Side-chain swaps in a minibinder against an ABM domain-containing protein

The target was an ABM domain-containing protein from an Armatimonadota bacterium, possibly a single domain of it. The site consisted of a short helical stretch and nearby loops, with acidic side chains set among hydrophobic ones.

Target sequence: MYVVIRHFKVDPDMIDETAEVAKNKFLPDLVAIPGFKAYYQLHAGEDEIASVSVFADKAGADASERLARQCIEEHLPDVLLEPPVTIEGDVMIEEVAESFITRA

The binder was an 85-residue miniprotein that faced the site with two helices.

Starting sequence: GKPPKNVTLVLDGSLSKRELLRILRDPRKEYREHGNVNVTVEFSSRLSEEQARKVFRYLKAWVAMGVISREKAKEIERRVRRAAQ

Predicted complex (target, then binder):
């Protein structure tokens, strides 16, 4: 299991547009990557977005990084106000609530 | 290095938020395409304080991304402050 956490500084007026682009232009291709497990995009502050991407392995995570760069360049050029900060790695501890797993 | 691409931002108090946002994205776009830019500002009317604050936010971003120097950003900041008085 491999997780990528990314933090972006963005113009506050672009926050909603980043979510729209992610939902409509990024997610369709992202969920098709072999080993895709989960994605969360957070409004982390006035001018901040964070995302959490979960994959079976690093290869899927790396493919998602290339896809994300392409998507930003095509649909949201120059949206970042600072270089992104990335934290990523192999999962050491995983725990998921049983009620979350058994939702139908 | 490479000769810089000149990027002139024409700033006007009557610009909408969307128009101002579009103008403020030009320096990074040109930097991406040409690798080196010279950013200047021109004013056709007085700026609001809100407009000036948005320009200052982008100056900080351009410095952080290596698009302009800290010295150039201070020069532009001084001009924008005068235009917003």
């Amino acid at each position: 299991m491999y997780v990528v956490i990314r933090h972006f500084k963005v113009d506050p007026d672009m926050i909603d547009e980043t979510a729209e682009v992610a939902k409509n232009k990024f997610l369709p291709d992202l969920v098709a990557i072999p080993g895709f497990k989960a994605y969360y995009q957070l409004h982390a502050g006035e001018d901040e977005i964070a995302s959490v991407s979960v994959f079976a392995d690093k290869a899927g995570a790396d493919a998602s990084e290339r896809l994300a760069r392409q998507c930003i360049e095509e649909h949201l050029p120059d949206v970042l106000l600072e270089p992104p900060v990335t934290i990523e790695g192999d999962v050491m501890i995983e725990e998921v609530a049983e009620s979350f797993i058994t939702r139908a | 290095g490479k000769p810089p691409k000149n990027v002139t931002l024409v700033l006007d108090g009557s610009l909408s938020k969307r128009e101002l946002l579009r103008i403020l994205r030009d320096p990074r776009k040109e930097y991406r395409e040409h690798g080196n830019v010279n950013v200047t500002v021109e004013f056709s009317s007085r700026l609001s304080e809100e407009q000036a604050r948005k320009v200052f936010r982008y100056l900080k971003a351009w410095v952080a991304m290596g698009v302009i120097s800290r010295e150039k950003a201070k020069e532009i900041e001084r001009r924008v402050r005068r235009a917003a008085q």

All structures and outcomes were computed, so statements about binding describe the predicted quality of the interface and rest on no experiment. At each step a script made one swap in the best design so far, called the reference, and the variant was compared with it.

The first step was K17→Y in binder helix 1, where the lysine only grazed target D13. Computed binding went down. The variant could not be placed on the target with confidence, but a positive charge near that aspartate may have been useful even without close contact.

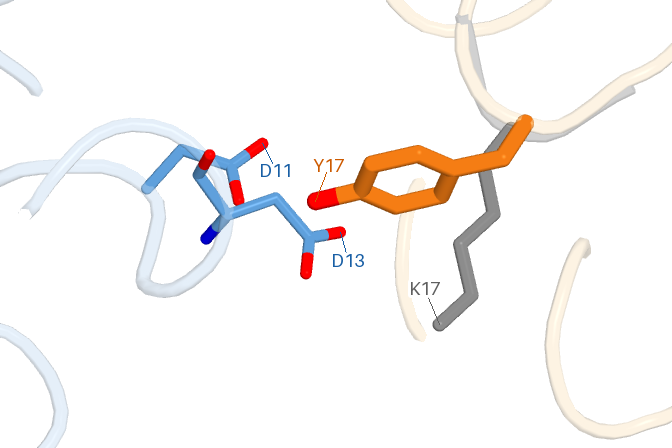
K17→Y laid onto the earlier design's pose, with the old side chain gray, the new one orange, and target D11 and D13 blue. The close-ups each come from a single predicted structure, whose polar contacts are dashed; the discussion ignores those that don't recur across predictions.

In helix 2, Y58→K replaced a tyrosine that hydrogen-bonded to target D11 and lay against both D11 and L81. The modelled interaction got weaker, and no reliable pose emerged. Lysine could complement the aspartate's charge, but probably could not stand in for a ring that served a polar and a nonpolar neighbour together.

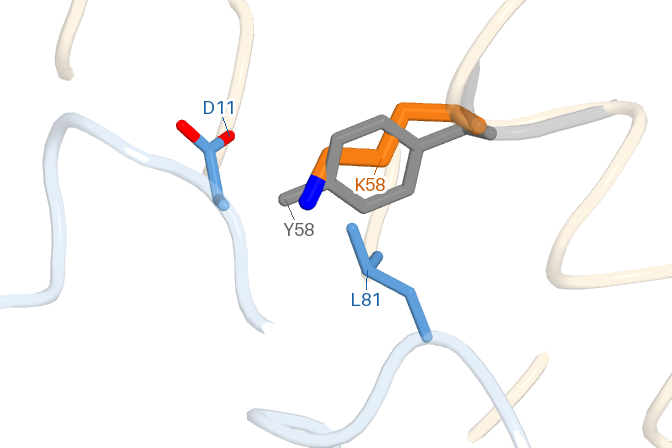
Y58→K overlaid on the earlier pose, beside target D11 and L81.

R57→F, also in helix 2, exchanged an arginine that formed a salt bridge with target D47 and rested against P12 and L81. The variant came out behind in the prediction. Its placement was uncertain, though phenylalanine's inability to pair with D47 was a likely cost.

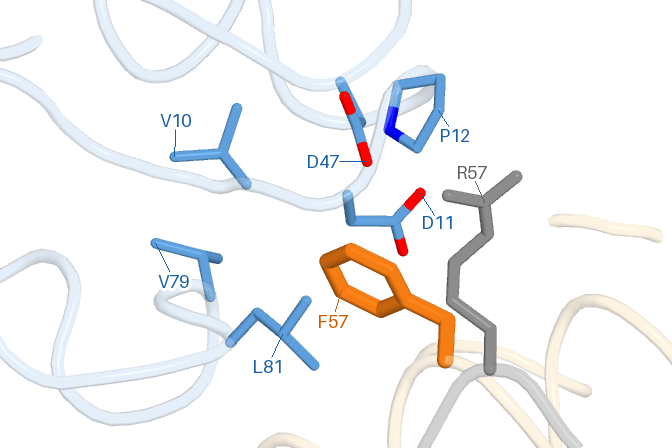
R57→F among target V10, D11, P12, D47, V79 and L81.

Next came K54→G, at a helix 2 lysine that bridged to target D11 and D13. This was a poorer predicted binder, with no dependable pose. Glycine removed the charge facing those aspartates and may also have loosened the helix.

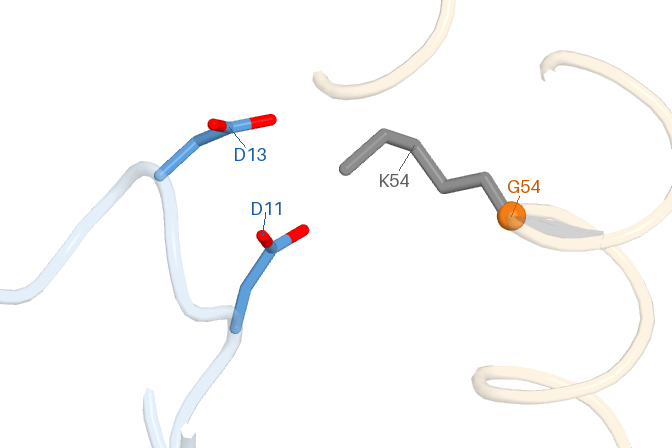
K54→G superimposed on the earlier pose, with target D11 and D13.

A64→S altered a helix 2 alanine at the fringe of target L81, E82 and P83. Computed binding stayed about level, and the starting design remained the reference. Serine just brushed L81 and E82, while binder M65 gained contact with L81 and binder K29 lost its backbone hydrogen bond to target D78. The position seemed too peripheral for an added hydroxyl to matter.

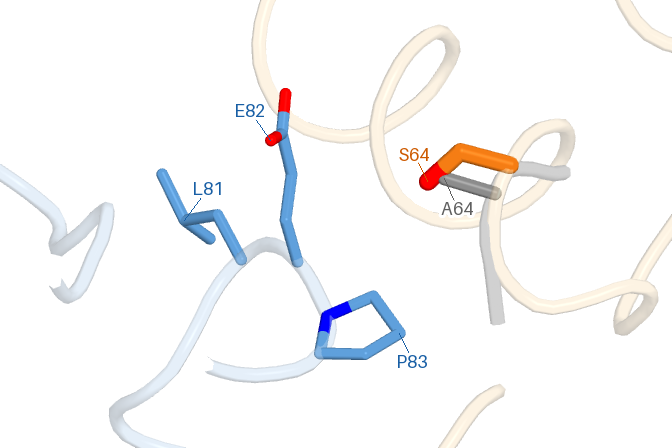
A64→S next to target L81, E82 and P83.

In helix 1, L21→I changed a leucine that leaned on target M14. Computed binding went up sharply, and the variant became the reference. Isoleucine touched target D11 and D13 as well as M14. Elsewhere, binder R18 gained a salt bridge to target E17, binder K54 settled against D11, and binder E50 came near the similarly charged D13. The K29 hydrogen bond was lost, as were the contacts of binder M65 with target E82 and P83. Moving the branch closer to the backbone apparently fitted this surface better and may have reseated the binder.

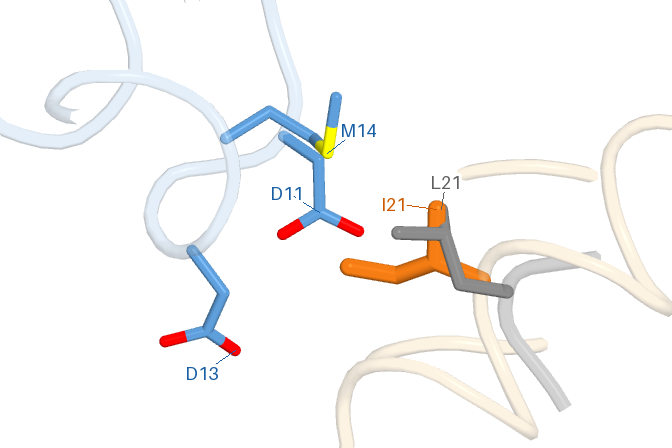
L21→I facing target D11, D13 and M14.

E50→R reversed the charge of the helix 2 glutamate now lying near target D13. The modelled interaction was essentially unchanged, and the swap was not kept. Arginine turned a like-charge pairing into a salt bridge with D13, so the contacts did not explain the lack of gain.

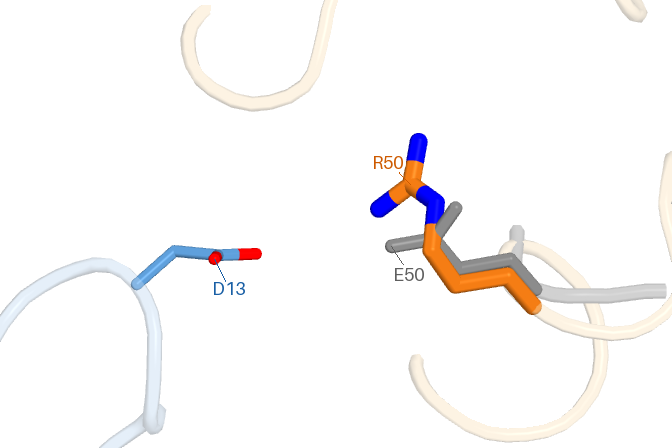
E50→R alongside target D13.

With R57→Q, the residue replaced was the arginine that lay against target P12, D47 and L81 and paired with the charge of D47. The variant fell far behind in the prediction and had no trustworthy pose. Shorter and neutral, glutamine probably supplied neither the salt bridge nor the broad contact.

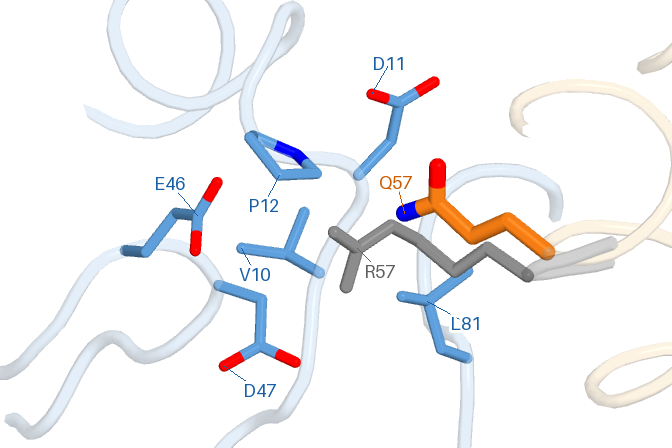
R57→Q with target V10, D11, P12, E46, D47 and L81.

R25→M replaced a helix 1 arginine that hydrogen-bonded to the backbone of target P77. The swap was predicted to boost binding and joined I21 in the reference. Methionine lay against target D78, while binder I21 lost contact with target D13 and binder K54 eased away from D11. A flexible, nonpolar chain along this loop may have been worth more than the hydrogen bond.

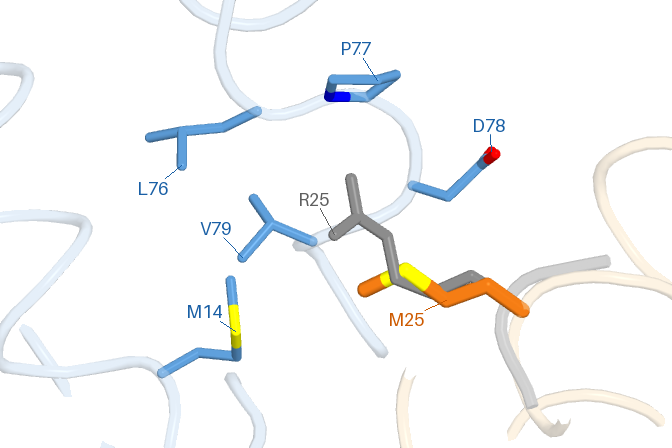
R25→M near target M14, L76, P77, D78 and V79.

The following step, I21→T, changed the isoleucine touching target D11 and M14. Computed binding dropped. Threonine kept the M14 contact and hydrogen-bonded to D11, and binder M25 and R57 picked up target V79 and E46, respectively. However, binder K17 lost a salt bridge to target D13, and R57 left L81. The new polar contacts apparently did not repay the loss of isoleucine's bulk and fit.

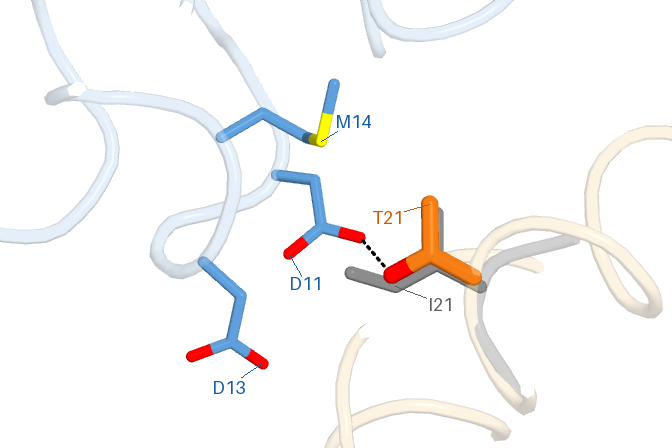
I21→T beside target D11, D13 and M14.

R57→Y put tyrosine in place of the arginine spanning target P12, D47 and L81. The modelled interaction weakened. Tyrosine hydrogen-bonded to target D47 and the V10 backbone and touched D11, D47 and L81. Binder M25 and K54 also gained contacts, but binder R28 lost a hydrogen bond to the backbone of target D78. The gains probably fell short of replacing the D47 salt bridge and the P12 contact.

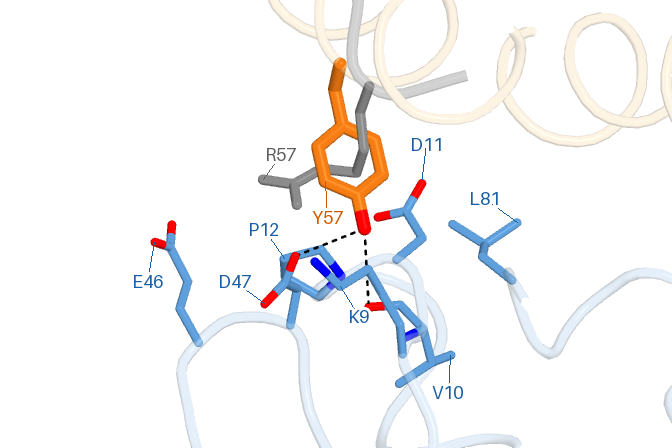
R57→Y amid target K9, V10, D11, P12, E46, D47 and L81.

I21→V shortened by one carbon the side chain resting on target D11 and M14. The result was a much poorer predicted binder that could not be confidently positioned. Since valine branches as isoleucine does and leucine matches its size, the position seemed to need both reach and shape. Threonine's hydrogen bond may have softened a similar loss of reach.

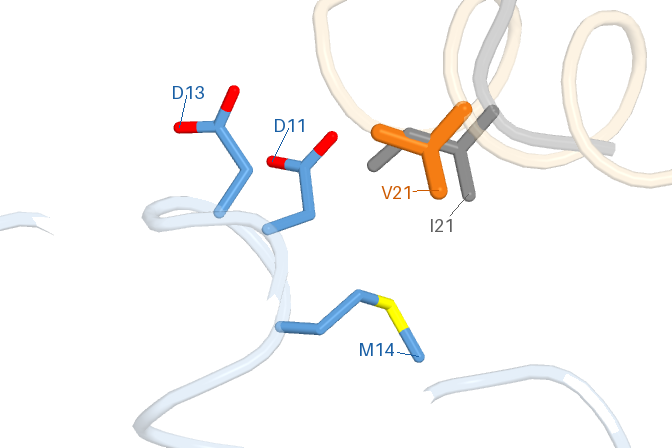
I21→V opposite target D11, D13 and M14.

M25→L exchanged the methionine lying along target D78. The prediction put this variant behind the reference. Leucine touched D78 too, so the contacts offered no explanation, although an unbranched chain might adapt more easily to the loop.

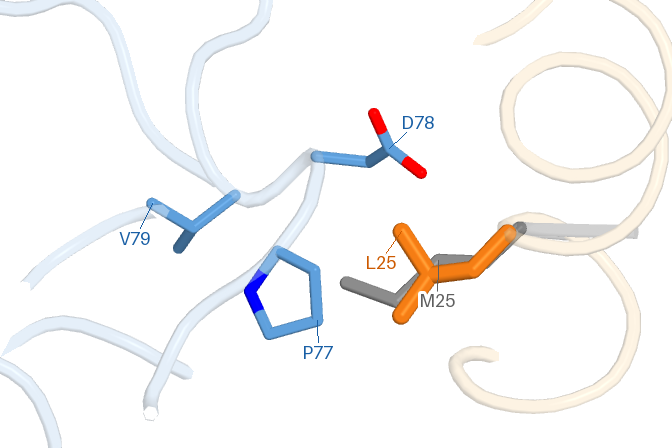
M25→L by target P77, D78 and V79.

At R18→H, the outgoing helix 1 arginine had a salt bridge to target E17. Predicted binding held roughly steady, and arginine stayed in the reference. Histidine made only glancing contact with target D13, M14 and E17, which suggested that the bridge contributed little.

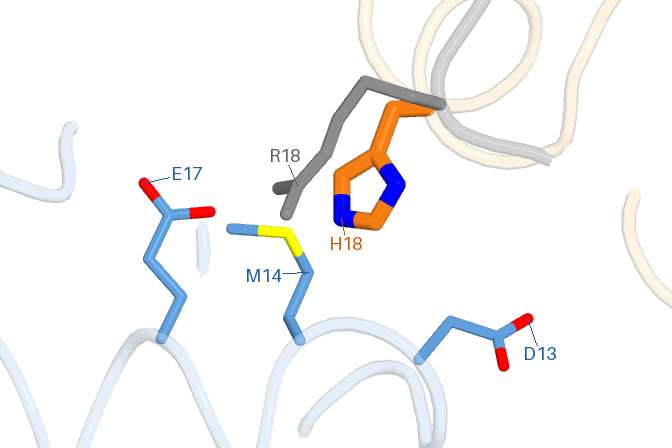
R18→H with target D13, M14 and E17.

R57→K substituted another positive residue for the arginine in contact with target P12, D47 and L81. Computed binding fell steeply. Lysine preserved the D47 salt bridge but no longer nestled against those residues. Binder M65 shifted from target L81 to E82, and binder M25 reached V79. Charge alone appeared insufficient, and arginine's broad, flat end group probably mattered, consistent with the smaller losses for the aromatic replacements.

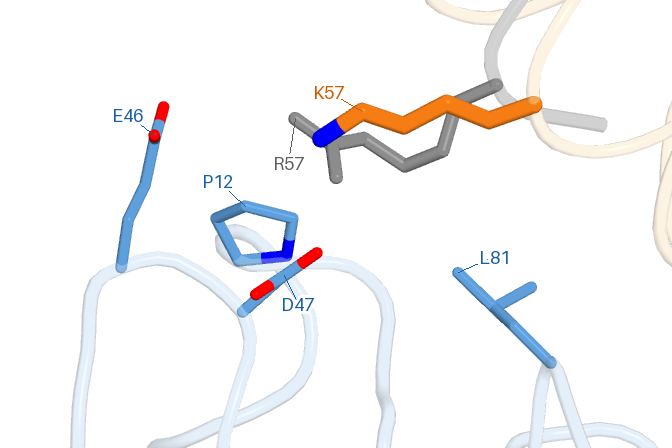
R57→K near target P12, E46, D47 and L81.

K17→E reversed the charge of a lysine that by now lay against target D13 and formed a salt bridge with it. The swap was predicted to diminish binding greatly. No reliable pose was found, but repulsion from target D13 and nearby D11 was a plausible cause, in keeping with the milder loss for neutral tyrosine.

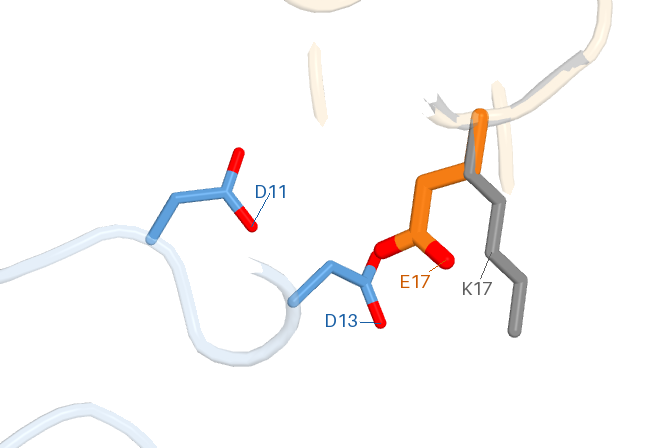
K17→E laid onto the earlier pose, with target D11 and D13.

In helix 2, M65→Y replaced a methionine that touched target L81. The modelled interaction got stronger, and Y65 was carried forward with I21 and M25. Tyrosine lay across target L81, E82 and P83 and hydrogen-bonded to the backbone of L80 and E82, while binder M25 gained contact with target V79. A ring tipped with a hydroxyl likely suited a loop offering both nonpolar surface and free backbone groups.

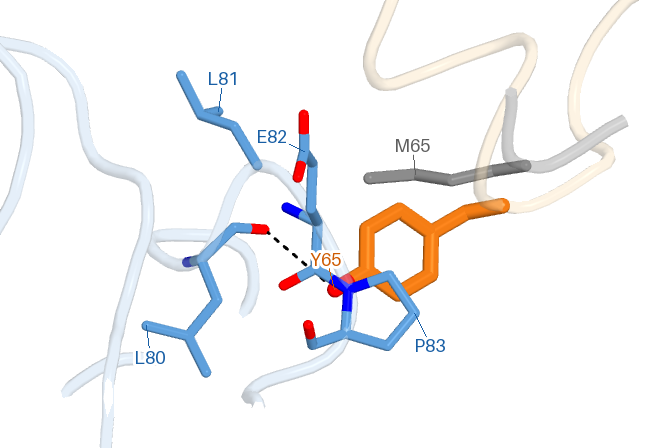
M65→Y against target L80, L81, E82 and P83.

R57→P introduced proline where arginine bridged to target D47 and covered P12 and L81. This variant was a far poorer predicted binder. Proline scarcely reached L81, and binder Y65 lost its own contact there, although binder M25 met target M14 and binder E50 moved away from D13. Besides removing arginine's interactions, proline probably distorted helix 2.

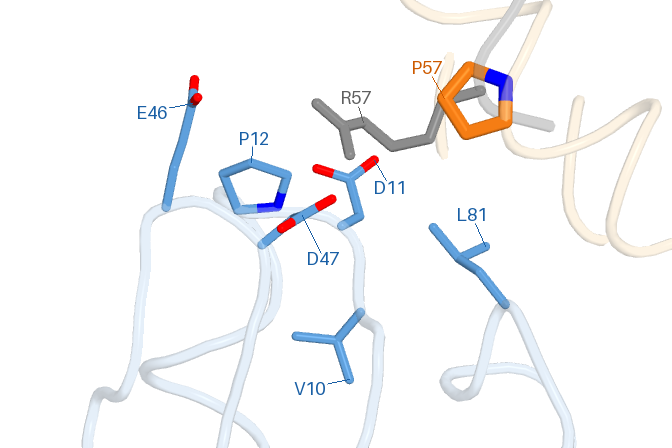
R57→P among target V10, D11, P12, E46, D47 and L81.

Y65→Q changed the tyrosine that covered target L81 to P83 and bonded to that loop's backbone. The modelled interaction became much weaker. Glutamine merely skimmed target L80 and L81, and binder R28 lost its close fit and backbone hydrogen bond with target D78. A polar tip without the ring was apparently unable to hold the loop.

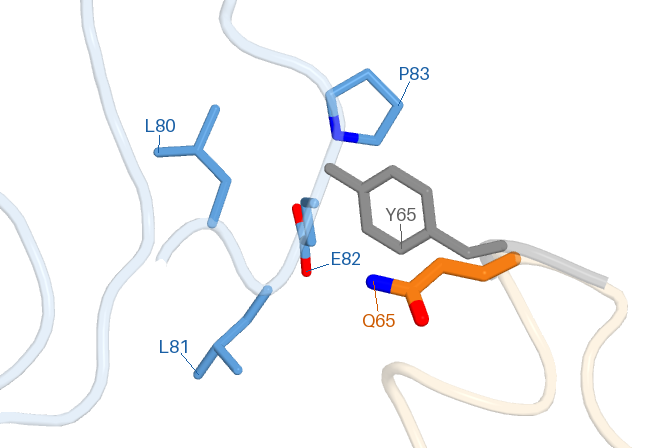
Y65→Q beside target L80, L81, E82 and P83.

The best design overall carried L21→I, R25→M and M65→Y. It came out far ahead of the start in the prediction, and its interface was modelled with confidence.

Final sequence: GKPPKNVTLVLDGSLSKRELIRILMDPRKEYREHGNVNVTVEFSSRLSEEQARKVFRYLKAWVAYGVISREKAKEIERRVRRAAQ

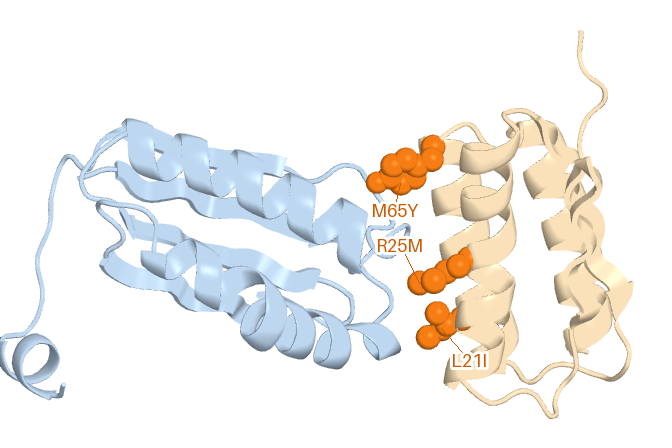
The whole final complex, with the target pale blue, the binder pale orange, and the changed side chains I21, M25 and Y65 as orange spheres.

Taken together, the predictions favored a binder that met the target's aspartates with positive charges and its hydrophobic patches with closely fitting side chains. On helix 1, that meant lysine at 17 beside target D13, isoleucine at 21 against D11 and M14, and methionine at 25 along the loop holding D78 and V79. Binder R28 and R32 paired with target D78, though neither was varied. On helix 2, it meant lysine at 54 for target D11 and D13, arginine at 57 for D47, P12 and L81, tyrosine at 58 across D11 and L81, and tyrosine at 65 on the loop from L80 to P83.

Binder positions 18, 50 and 64 were indifferent to the swaps tried, even when a salt bridge was made or broken. The predictions disfavored removing the positive charge at 17, placing glycine at 54, losing the ring at 58 or 65, and every replacement tried at 57. They also argued against treating similar residues as interchangeable at this site: leucine or valine for I21, leucine for M25 and lysine for R57 all gave weaker computed binding.